# Tuning a minibinder against a Streptomyces TIGR02391 family protein

The starting design is an 86-residue minibinder that rests its second helix against a largely helical face of its target, a TIGR02391 family protein from Streptomyces.

Starting design: MKISRKKLKEQLKRQLALNLAEGEGPEDFKIFVETLKDSAEEMGIEFESDSEEDETLVDEVLRVFEENADESDEAKIAALEELLNQ

Target: MAAARTVNRRLQQKLGRHDIGETDLCMQAFDMKDPAAGKPRLRFDGDRNTPTWRARQEGAKYLAAGAFLALRNVAAHEDEVTWTEQEALEHLATLSVLARRIEQCAVERAT

The predicted pose of the binder on its target:
């Protein structure tokens, strides 16, 4: 639970969504569907009709969902897991990359 | 658990270089470092401090941004590179 809470808080604040978070929220946020009332989207810059842009959007969706699931599960077993210094740094870097990707997106809202 | 200053410096140097190669500015690097700090506190991961001043490399990076808040992107990057290449 403690792991990835910083990134989740920033995701929630950026979208103005506090009713869901983590995996559920990132799956909705990066979804390719247009925004709806109460369902804003994160969108990278670029031409949305290109395979490159679509891969970036979908890649971010699954990277984020996977990171929340994987890091939450590690925290749930942390009394049985011993990280090396390098493994700890890798986990922190993964969270930081995810936060940067979220910040790079524009928020798209329904009118 | 504690991450050595040497390992952190190596990681931050690589990350800054990657950010710049991707055309990103120093503000994107700042977000990376701020998240690293906040996530480490949340997970109980410590960074090795300078033995004399009890300051971590993460704190030193963030101070560069504070001290150079009004400077150009190029000046900020130069200050970061000066810090990380010591």
């Amino acid at each position: 639970m403690a792991a990835a809470r910083t990134v989740n808080r920033r995701l929630q604040q950026k979208l103005g969504r506090h009713d869901i978070g983590e995996t559920d929220l990132c799956m909705q946020a990066f979804d390719m569907k247009d925004p709806a009332a109460g369902k804003p989207r994160l969108r990278f810059d670029g031409d949305r009709n290109t395979p490159t842009w679509r891969a970036r959007q979908e890649g971010a969706k699954y990277l984020a969902a996977g990171a929340f699931l994987a890091l939450r599960n590690v925290a749930a077993h942390e009394d049985e897991v011993t990280w090396t210094e390098q493994e700890a740094l890798e986990h922190l870097a993964t969270l930081s990359v995810l936060a940067r990707r979220i910040e790079q997106c524009a928020v798209e809202r329904a009118t | 658990m504690k991450i050595s200053r040497k390992k952190l410096k190596e990681q931050l140097k690589r990350q800054l270089a990657l950010n710049l190669a991707e055309g990103e500015g120093p503000e994107d690097f700042k977000i990376f470092v701020e998240t690293l700090k906040d996530s480490a506190e949340e997970m109980g991961i410590e960074f090795e401090s300078d033995s004399e001043e009890d300051e971590t490399l993460v704190d030193e990076v963030l101070r560069v941004f504070e001290e150079n808040a009004d400077e150009s992107d190029e000046a900020k990057i130069a200050a970061l590179e000066e810090l990380l290449n010591q």

At the center, binder Phe32, Thr35 and Leu36 cover the target helix bearing Leu92, Ala93 and Ser96. Farther along, binder Asp38 and Glu42 meet target Arg5, Thr6 and Arg10. The binder's N-terminus lies against target Glu85, while binder Glu22 and Glu24 pair with target Arg100.

All structures and outcomes here come from computational prediction of the interface, not from measurement. Each variant is compared with its parent, the best design so far.

## Q15N + M43V

Binder Gln15 grazes target Arg100, and binder Met43 rests on target Ala3 and Trp83. What is your call: keep, cut, or indifferent?

Keep; predicted binding improves, and both edits carry forward. Val43 sits against target Ala2 and Ala3. Asn15 makes no lasting contact, but binder Asn19 gains a hydrogen bond to target Arg100. Shorter side chains may let the helices settle better, though neither edit can be credited alone.

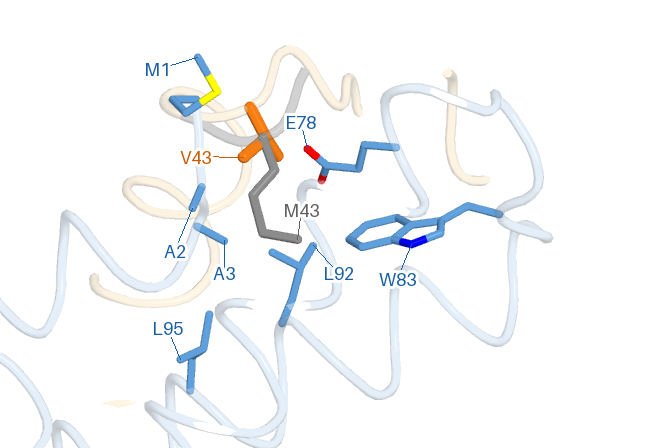
M43V, with the old side chain in gray, the new in orange, and target residues including Ala2, Ala3 and Trp83 in blue. Dashes in these pictures mark polar contacts in a single prediction; only those that persist from model to model count as bonds in the text.

## M1I + E24W + F32Y

Binder Met1 lies across target Trp83, Thr84, Glu85 and Ala88. Binder Glu24 pairs with target Arg100 and Arg101, and binder Phe32 covers target Ala93, Ser96 and Val97. Which direction does predicted binding move?

Downward, so the parent stays. Ile1 retains only target Trp83, and Trp24 trades the salt bridges for contact with target Arg56 and Gln104. Tyr32 keeps the old ring's contacts, making the other edits the likelier causes.

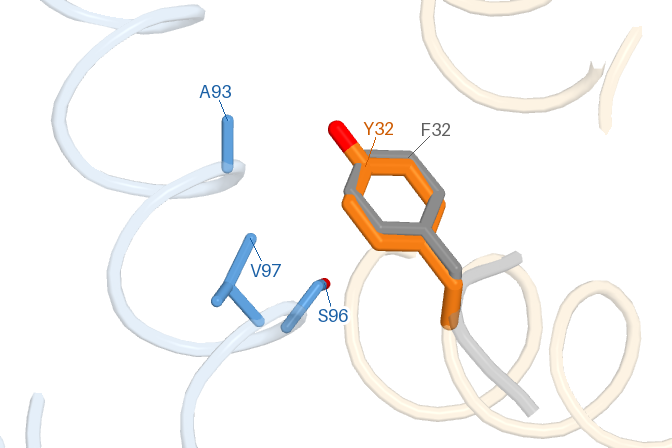
F32Y beside target Ala93, Ser96 and Val97.

## L36R + E42Q

Binder Leu36 leans on target Leu92. Binder Glu42 forms salt bridges with target Arg5 and Arg9 and a hydrogen bond with Thr6. Do these edits compromise binding relative to the parent?

Yes, severely in the prediction, which finds no reliable placement for the binder. Arginine probably brings charge into a nonpolar patch, while glutamine gives up the charge that complements the target's arginines.

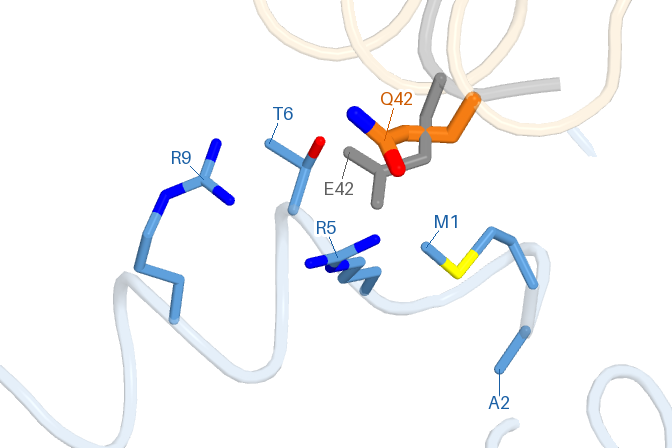
E42Q near target Arg5, Thr6 and Arg9.

## T35E + E42H

Binder Thr35 hydrogen-bonds to target Arg10 and fits against Ser96 and Ala99, while binder Glu42 pairs with target Arg5 and Arg9. Is this variant deleterious to binding?

Yes, it is predicted to be highly deleterious, and no dependable complex emerges. Glutamate may be too long for threonine's niche, and histidine cannot supply a negative charge.

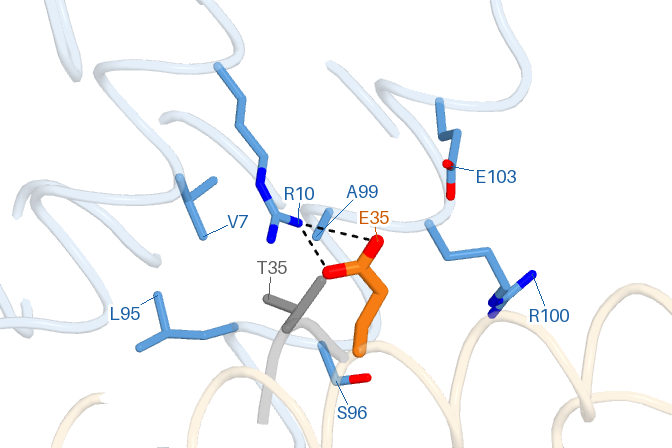
T35E among target Arg10, Ser96 and Ala99.

## K2E + E22Y + E42R

Binder Lys2 brushes target Glu85. Binder Glu22 pairs with target Arg100 and Arg101, as binder Glu42 does with target Arg5 and Arg9. Do these edits weaken the interaction?

Yes, the modelled interaction weakens greatly, and the binder's position becomes uncertain. A likely reason is that both arginine patches lose an acidic partner, with Arg42 adding repulsion.

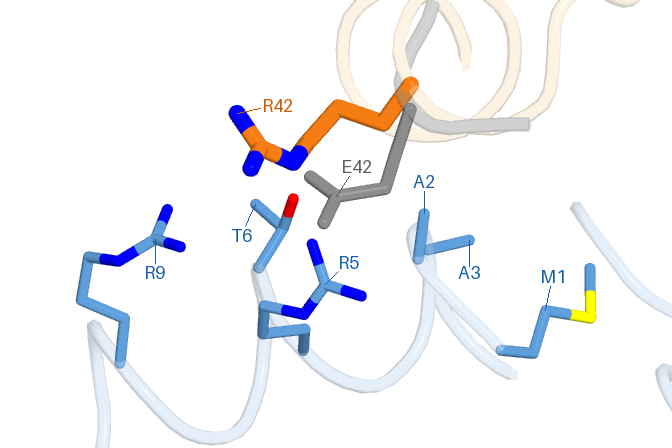
E42R alongside target Arg5, Thr6 and Arg9.

## I3Y + S39Y + E42T

Binder Ile3 touches target Glu85 and Leu89, binder Ser39 skims target Ala3, Thr6, Leu92 and Leu95, and binder Glu42 holds its arginine partners. Would you keep this variant, cut it, or be indifferent?

Cut; predicted binding is far worse, with no trustworthy arrangement to inspect. Serine's light contacts may mark a narrow gap that tyrosine overfills, although the other edits could contribute.

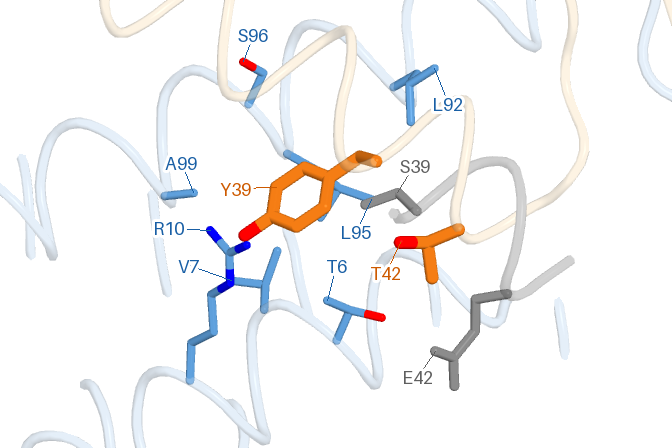
S39Y and E42T with target Thr6, Arg10, Leu92 and Leu95.

## L36Y + E42D

Binder Leu36 contacts target Leu92 and makes a backbone hydrogen bond to Ser96. Binder Glu42 engages target Arg5, Thr6 and Arg9. Which way does predicted binding move?

Sharply upward, and this variant becomes the parent. Tyr36 preserves leucine's contacts, reaches target Leu89 and Ala93, and hydrogen-bonds to the Leu89 backbone. Asp42 loses the salt bridges but hydrogen-bonds to both the backbone and side chain of target Thr6.

Tyrosine plausibly offers broader packing plus a polar anchor, and aspartate generally suits the exposed backbone amides near the start of a helix. Their separate contributions are unknown.

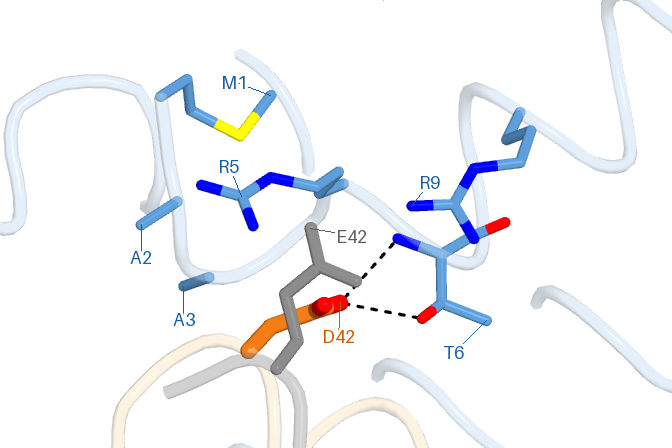
E42D next to target Arg5, Thr6 and Arg9.

## D28G + D38E

Binder Asp28 lies against target Arg100, while binder Asp38 touches target Thr6 and pairs with Arg10. Does this pair of edits compromise binding?

No, it roughly matches the parent in the prediction and is not adopted. Glu38 reproduces aspartate's contacts, and Gly28 scarcely reaches target Arg100. New contacts elsewhere, such as binder Met1 with target Ala88, may offset that loss.

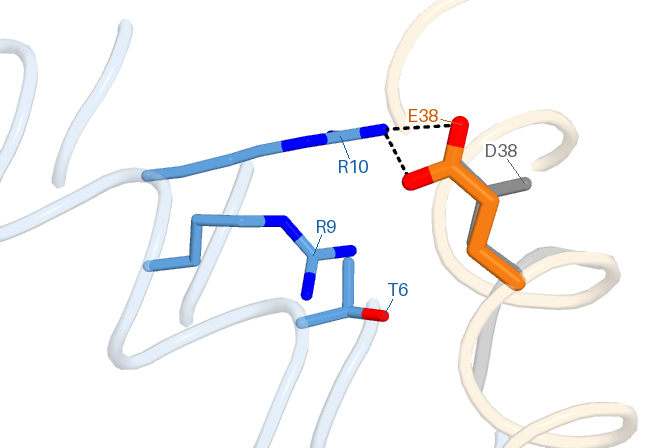
D38E beside target Thr6, Arg9 and Arg10.

## I3E + Y36H

Binder Ile3 rests on target Glu85 and Leu89, and binder Tyr36 spans target Leu89, Leu92 and Ala93. Are these edits deleterious?

Yes, computed binding suffers badly, and the binder cannot be placed with confidence. Glu3 may repel target Glu85, while the smaller, more polar histidine probably cannot reproduce tyrosine's packing and reach.

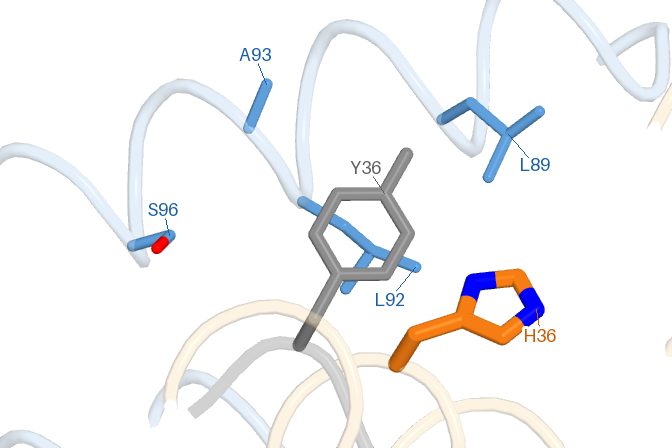
Y36H with target Leu89, Leu92, Ala93 and Ser96.

## L8I + A40G

Binder Leu8 just reaches target Leu89, and binder Ala40 sits on target Leu92. Does this variant weaken the interaction?

Yes, the predicted interaction weakens. Ile8 remains marginal, Gly40 nearly loses target Leu92, and binder Phe32 parts from target Val97. Despite gains elsewhere, including a salt bridge from binder Asp42 to target Arg5, removing alanine's methyl group may cost both packing and helix stability.

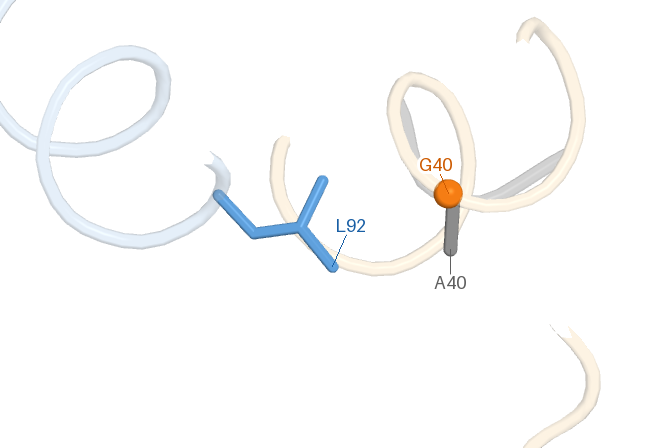
A40G next to target Leu92.

## Q11L + D28G + D38E

Binder Gln11 touches target Leu89, binder Asp28 meets target Arg100, and binder Asp38 engages target Thr6 and Arg10. Keep, cut, or indifferent?

Keep; computed binding improves, and all three edits enter the parent. Leu11 lies against target Leu89, while Gly28 only grazes target Arg100. Glu38 now pairs with target Arg9 as well as Arg10, and binder Glu34 also bridges to Arg10.

Because D28G + D38E alone is neutral on the same parent, Q11L makes the difference in this combination. Leucine is presumably a better neighbor than glutamine for the nonpolar target Leu89.

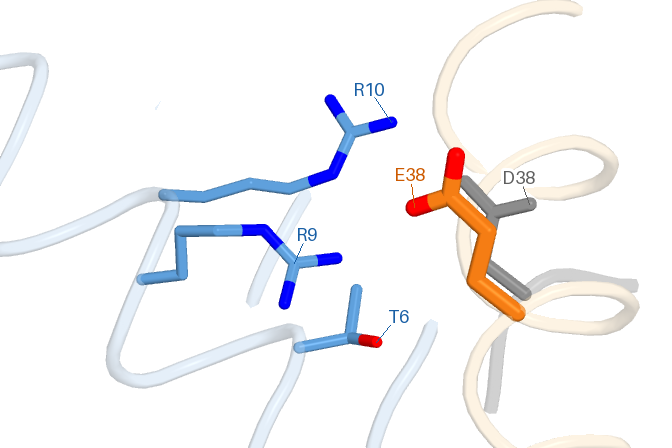
D38E near target Thr6, Arg9 and Arg10.

## L11K + E38Y + G44F

Binder Leu11 covers target Leu89, binder Glu38 pairs with target Arg9 and Arg10, and binder Gly44 has no consistent target partner. In which direction does modelled binding go?

Steeply downward, leaving no credible bound structure. Each edit is suspect: lysine puts charge beside a leucine, tyrosine forfeits salt bridges, and phenylalanine may strain the loop after the binder's second helix.

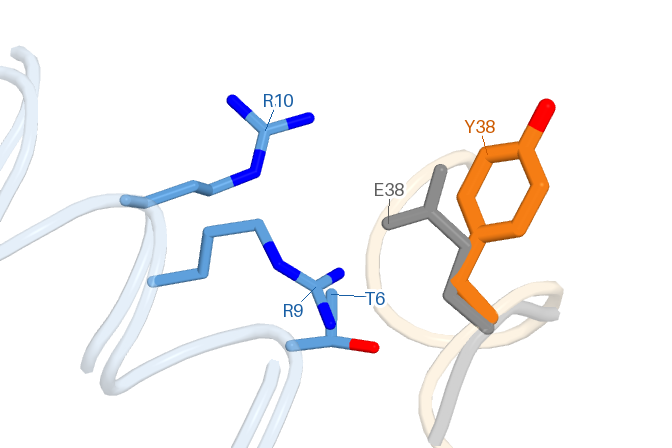
E38Y with target Thr6, Arg9 and Arg10.

## M1Y + T35Y + S39F

Binder Met1 contacts target Thr84, Glu85 and Ala88. Binder Thr35 sits among target Arg10, Ser96 and Ala99, and binder Ser39 lightly meets target residues including Leu92 and Leu95. Do the edits compromise binding relative to the parent?

Yes, predicted binding falls far, and the docking is unresolved. Aromatic rings at binder positions 35 and 39 probably hold the helices apart.

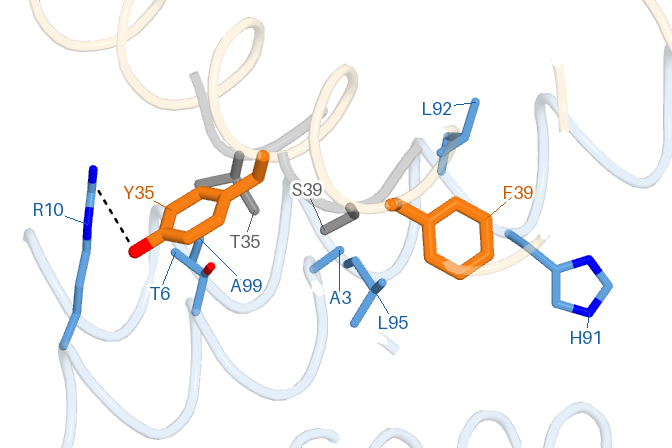
T35Y and S39F among target Thr6, Arg10, Leu92, Leu95 and Ala99.

## E24F + V43M

Binder Glu24 hydrogen-bonds to target Gln104, and binder Val43 touches target Ala3. Is this combination deleterious to binding?

Yes, strongly so in the prediction. Phe24 lies against target Arg100 and Gln104 without the hydrogen bond. Met43 reaches target Ala3, Trp83 and Leu92, while binder Ile45 shifts from target Val81 to Leu92. The lost hydrogen bond and rearranged packing may outweigh the added contacts.

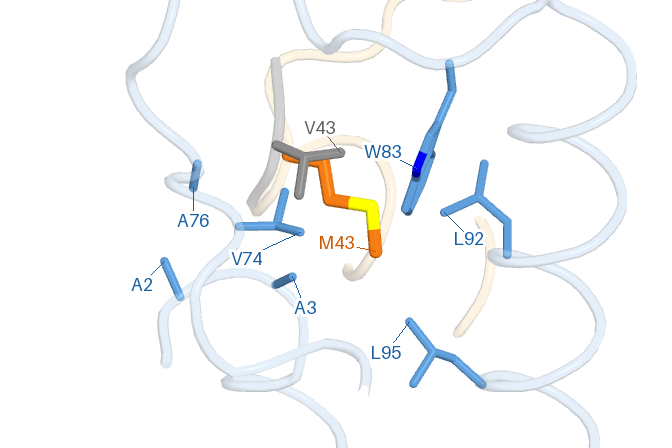
V43M beside target Ala3, Trp83 and Leu92.

## K2R + G28D + V43M

Binder Lys2 and Gly28 make only glancing contact with target Glu85 and Arg100, respectively, and binder Val43 rests on target Ala3. Do these edits weaken the interaction?

Yes, the computed interaction is much weaker. Arg2 stays peripheral, Asp28 regains target Arg100, and Met43 again extends to target Trp83 and Leu92. Binder Glu24 gains a salt bridge while binder Glu34 loses one, so the contacts do not readily explain so large a drop. V43M is shared with the previous variant, which casts suspicion on it without isolating it.

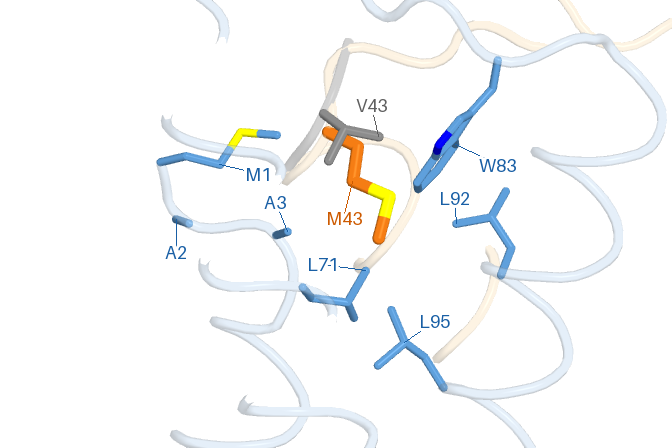
V43M among target Ala3, Trp83, Leu92 and Leu95.

## N19Q + D42T

Binder Asn19 hydrogen-bonds to target Arg100, while binder Asp42 touches target Arg5 and hydrogen-bonds to Thr6. Is your call keep, cut, or indifferent?

Cut; predicted binding worsens. Gln19 still touches target Arg100 and Thr42 moves to target Ala2, but neither keeps its predecessor's hydrogen bonding. These sites appear to need a particular geometry as well as polarity.

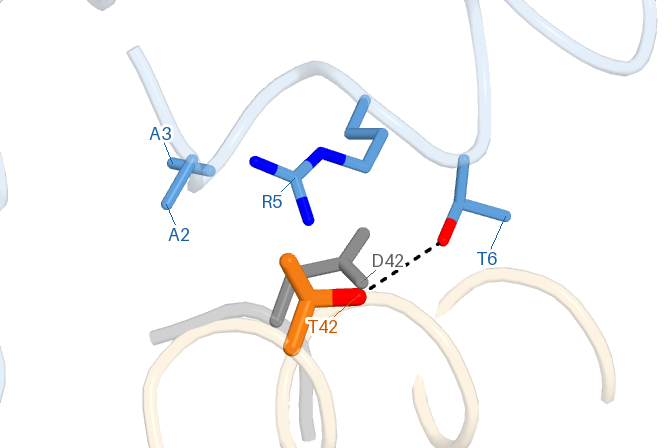
D42T near target Ala2, Ala3, Arg5 and Thr6.

## N15R + S39H + D42V

Binder Asn15 brushes target Arg100, binder Ser39 skims target Ala3, Thr6, Leu92 and Leu95, and binder Asp42 is anchored to target Thr6. Where does predicted binding move?

Far downward, with no convincing bound arrangement, so the parent stays. Arg15 may repel target Arg100, histidine may crowd serine's gap, and valine's side chain cannot form hydrogen bonds.

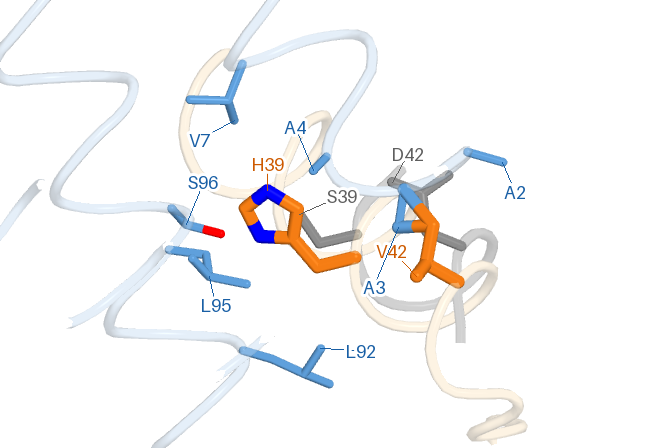
D42V and S39H with target Ala2, Ala3, Leu92 and Leu95.

## The resulting design

The best design overall is the Q11L + D28G + D38E variant, which inherits Q15N + M43V and L36Y + E42D. Its predicted binding is far better than the starting design's, and its interface is modelled with confidence.

Final design: MKISRKKLKELLKRNLALNLAEGEGPEGFKIFVETYKESAEDVGIEFESDSEEDETLVDEVLRVFEENADESDEAKIAALEELLNQ

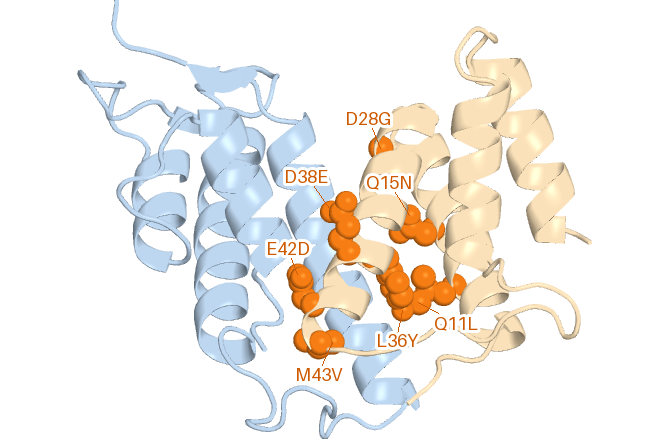
The whole final complex, with the target in pale blue, the binder in pale orange, and side chains that differ from the start as orange spheres.

## What this target wants from a binder

The predictions favor a nonpolar center over target Leu89, Leu92, Ala93 and Val97. On the binder, that means leucine at 11, an aromatic ring at 32, alanine at 40, and tyrosine at 36, whose hydroxyl can also reach the target backbone. Compact residues suit the neighboring binder positions: threonine at 35, serine at 39 and valine at 43.

Around this center, they favor acids at binder positions 34 and 38, facing the target's Arg9 and Arg10 patch, and aspartate at 42 to hydrogen-bond with target Thr6. Binder Asn19 and Glu24 provide polar links to target Arg100 and Gln104, while nonpolar binder Met1 and Ile3 cover the edge near target Ala88.

The predictions disfavor rings at binder positions 35 and 39, positive charge at 11 or 36, glycine at 40, methionine at 43, and loss of the acid at 24, 38 or 42. Since the edits come in combinations, these preferences are inferences, best supported where they recur: every variant that puts a ring at 39 or removes the acid at 42 is predicted to bind worse.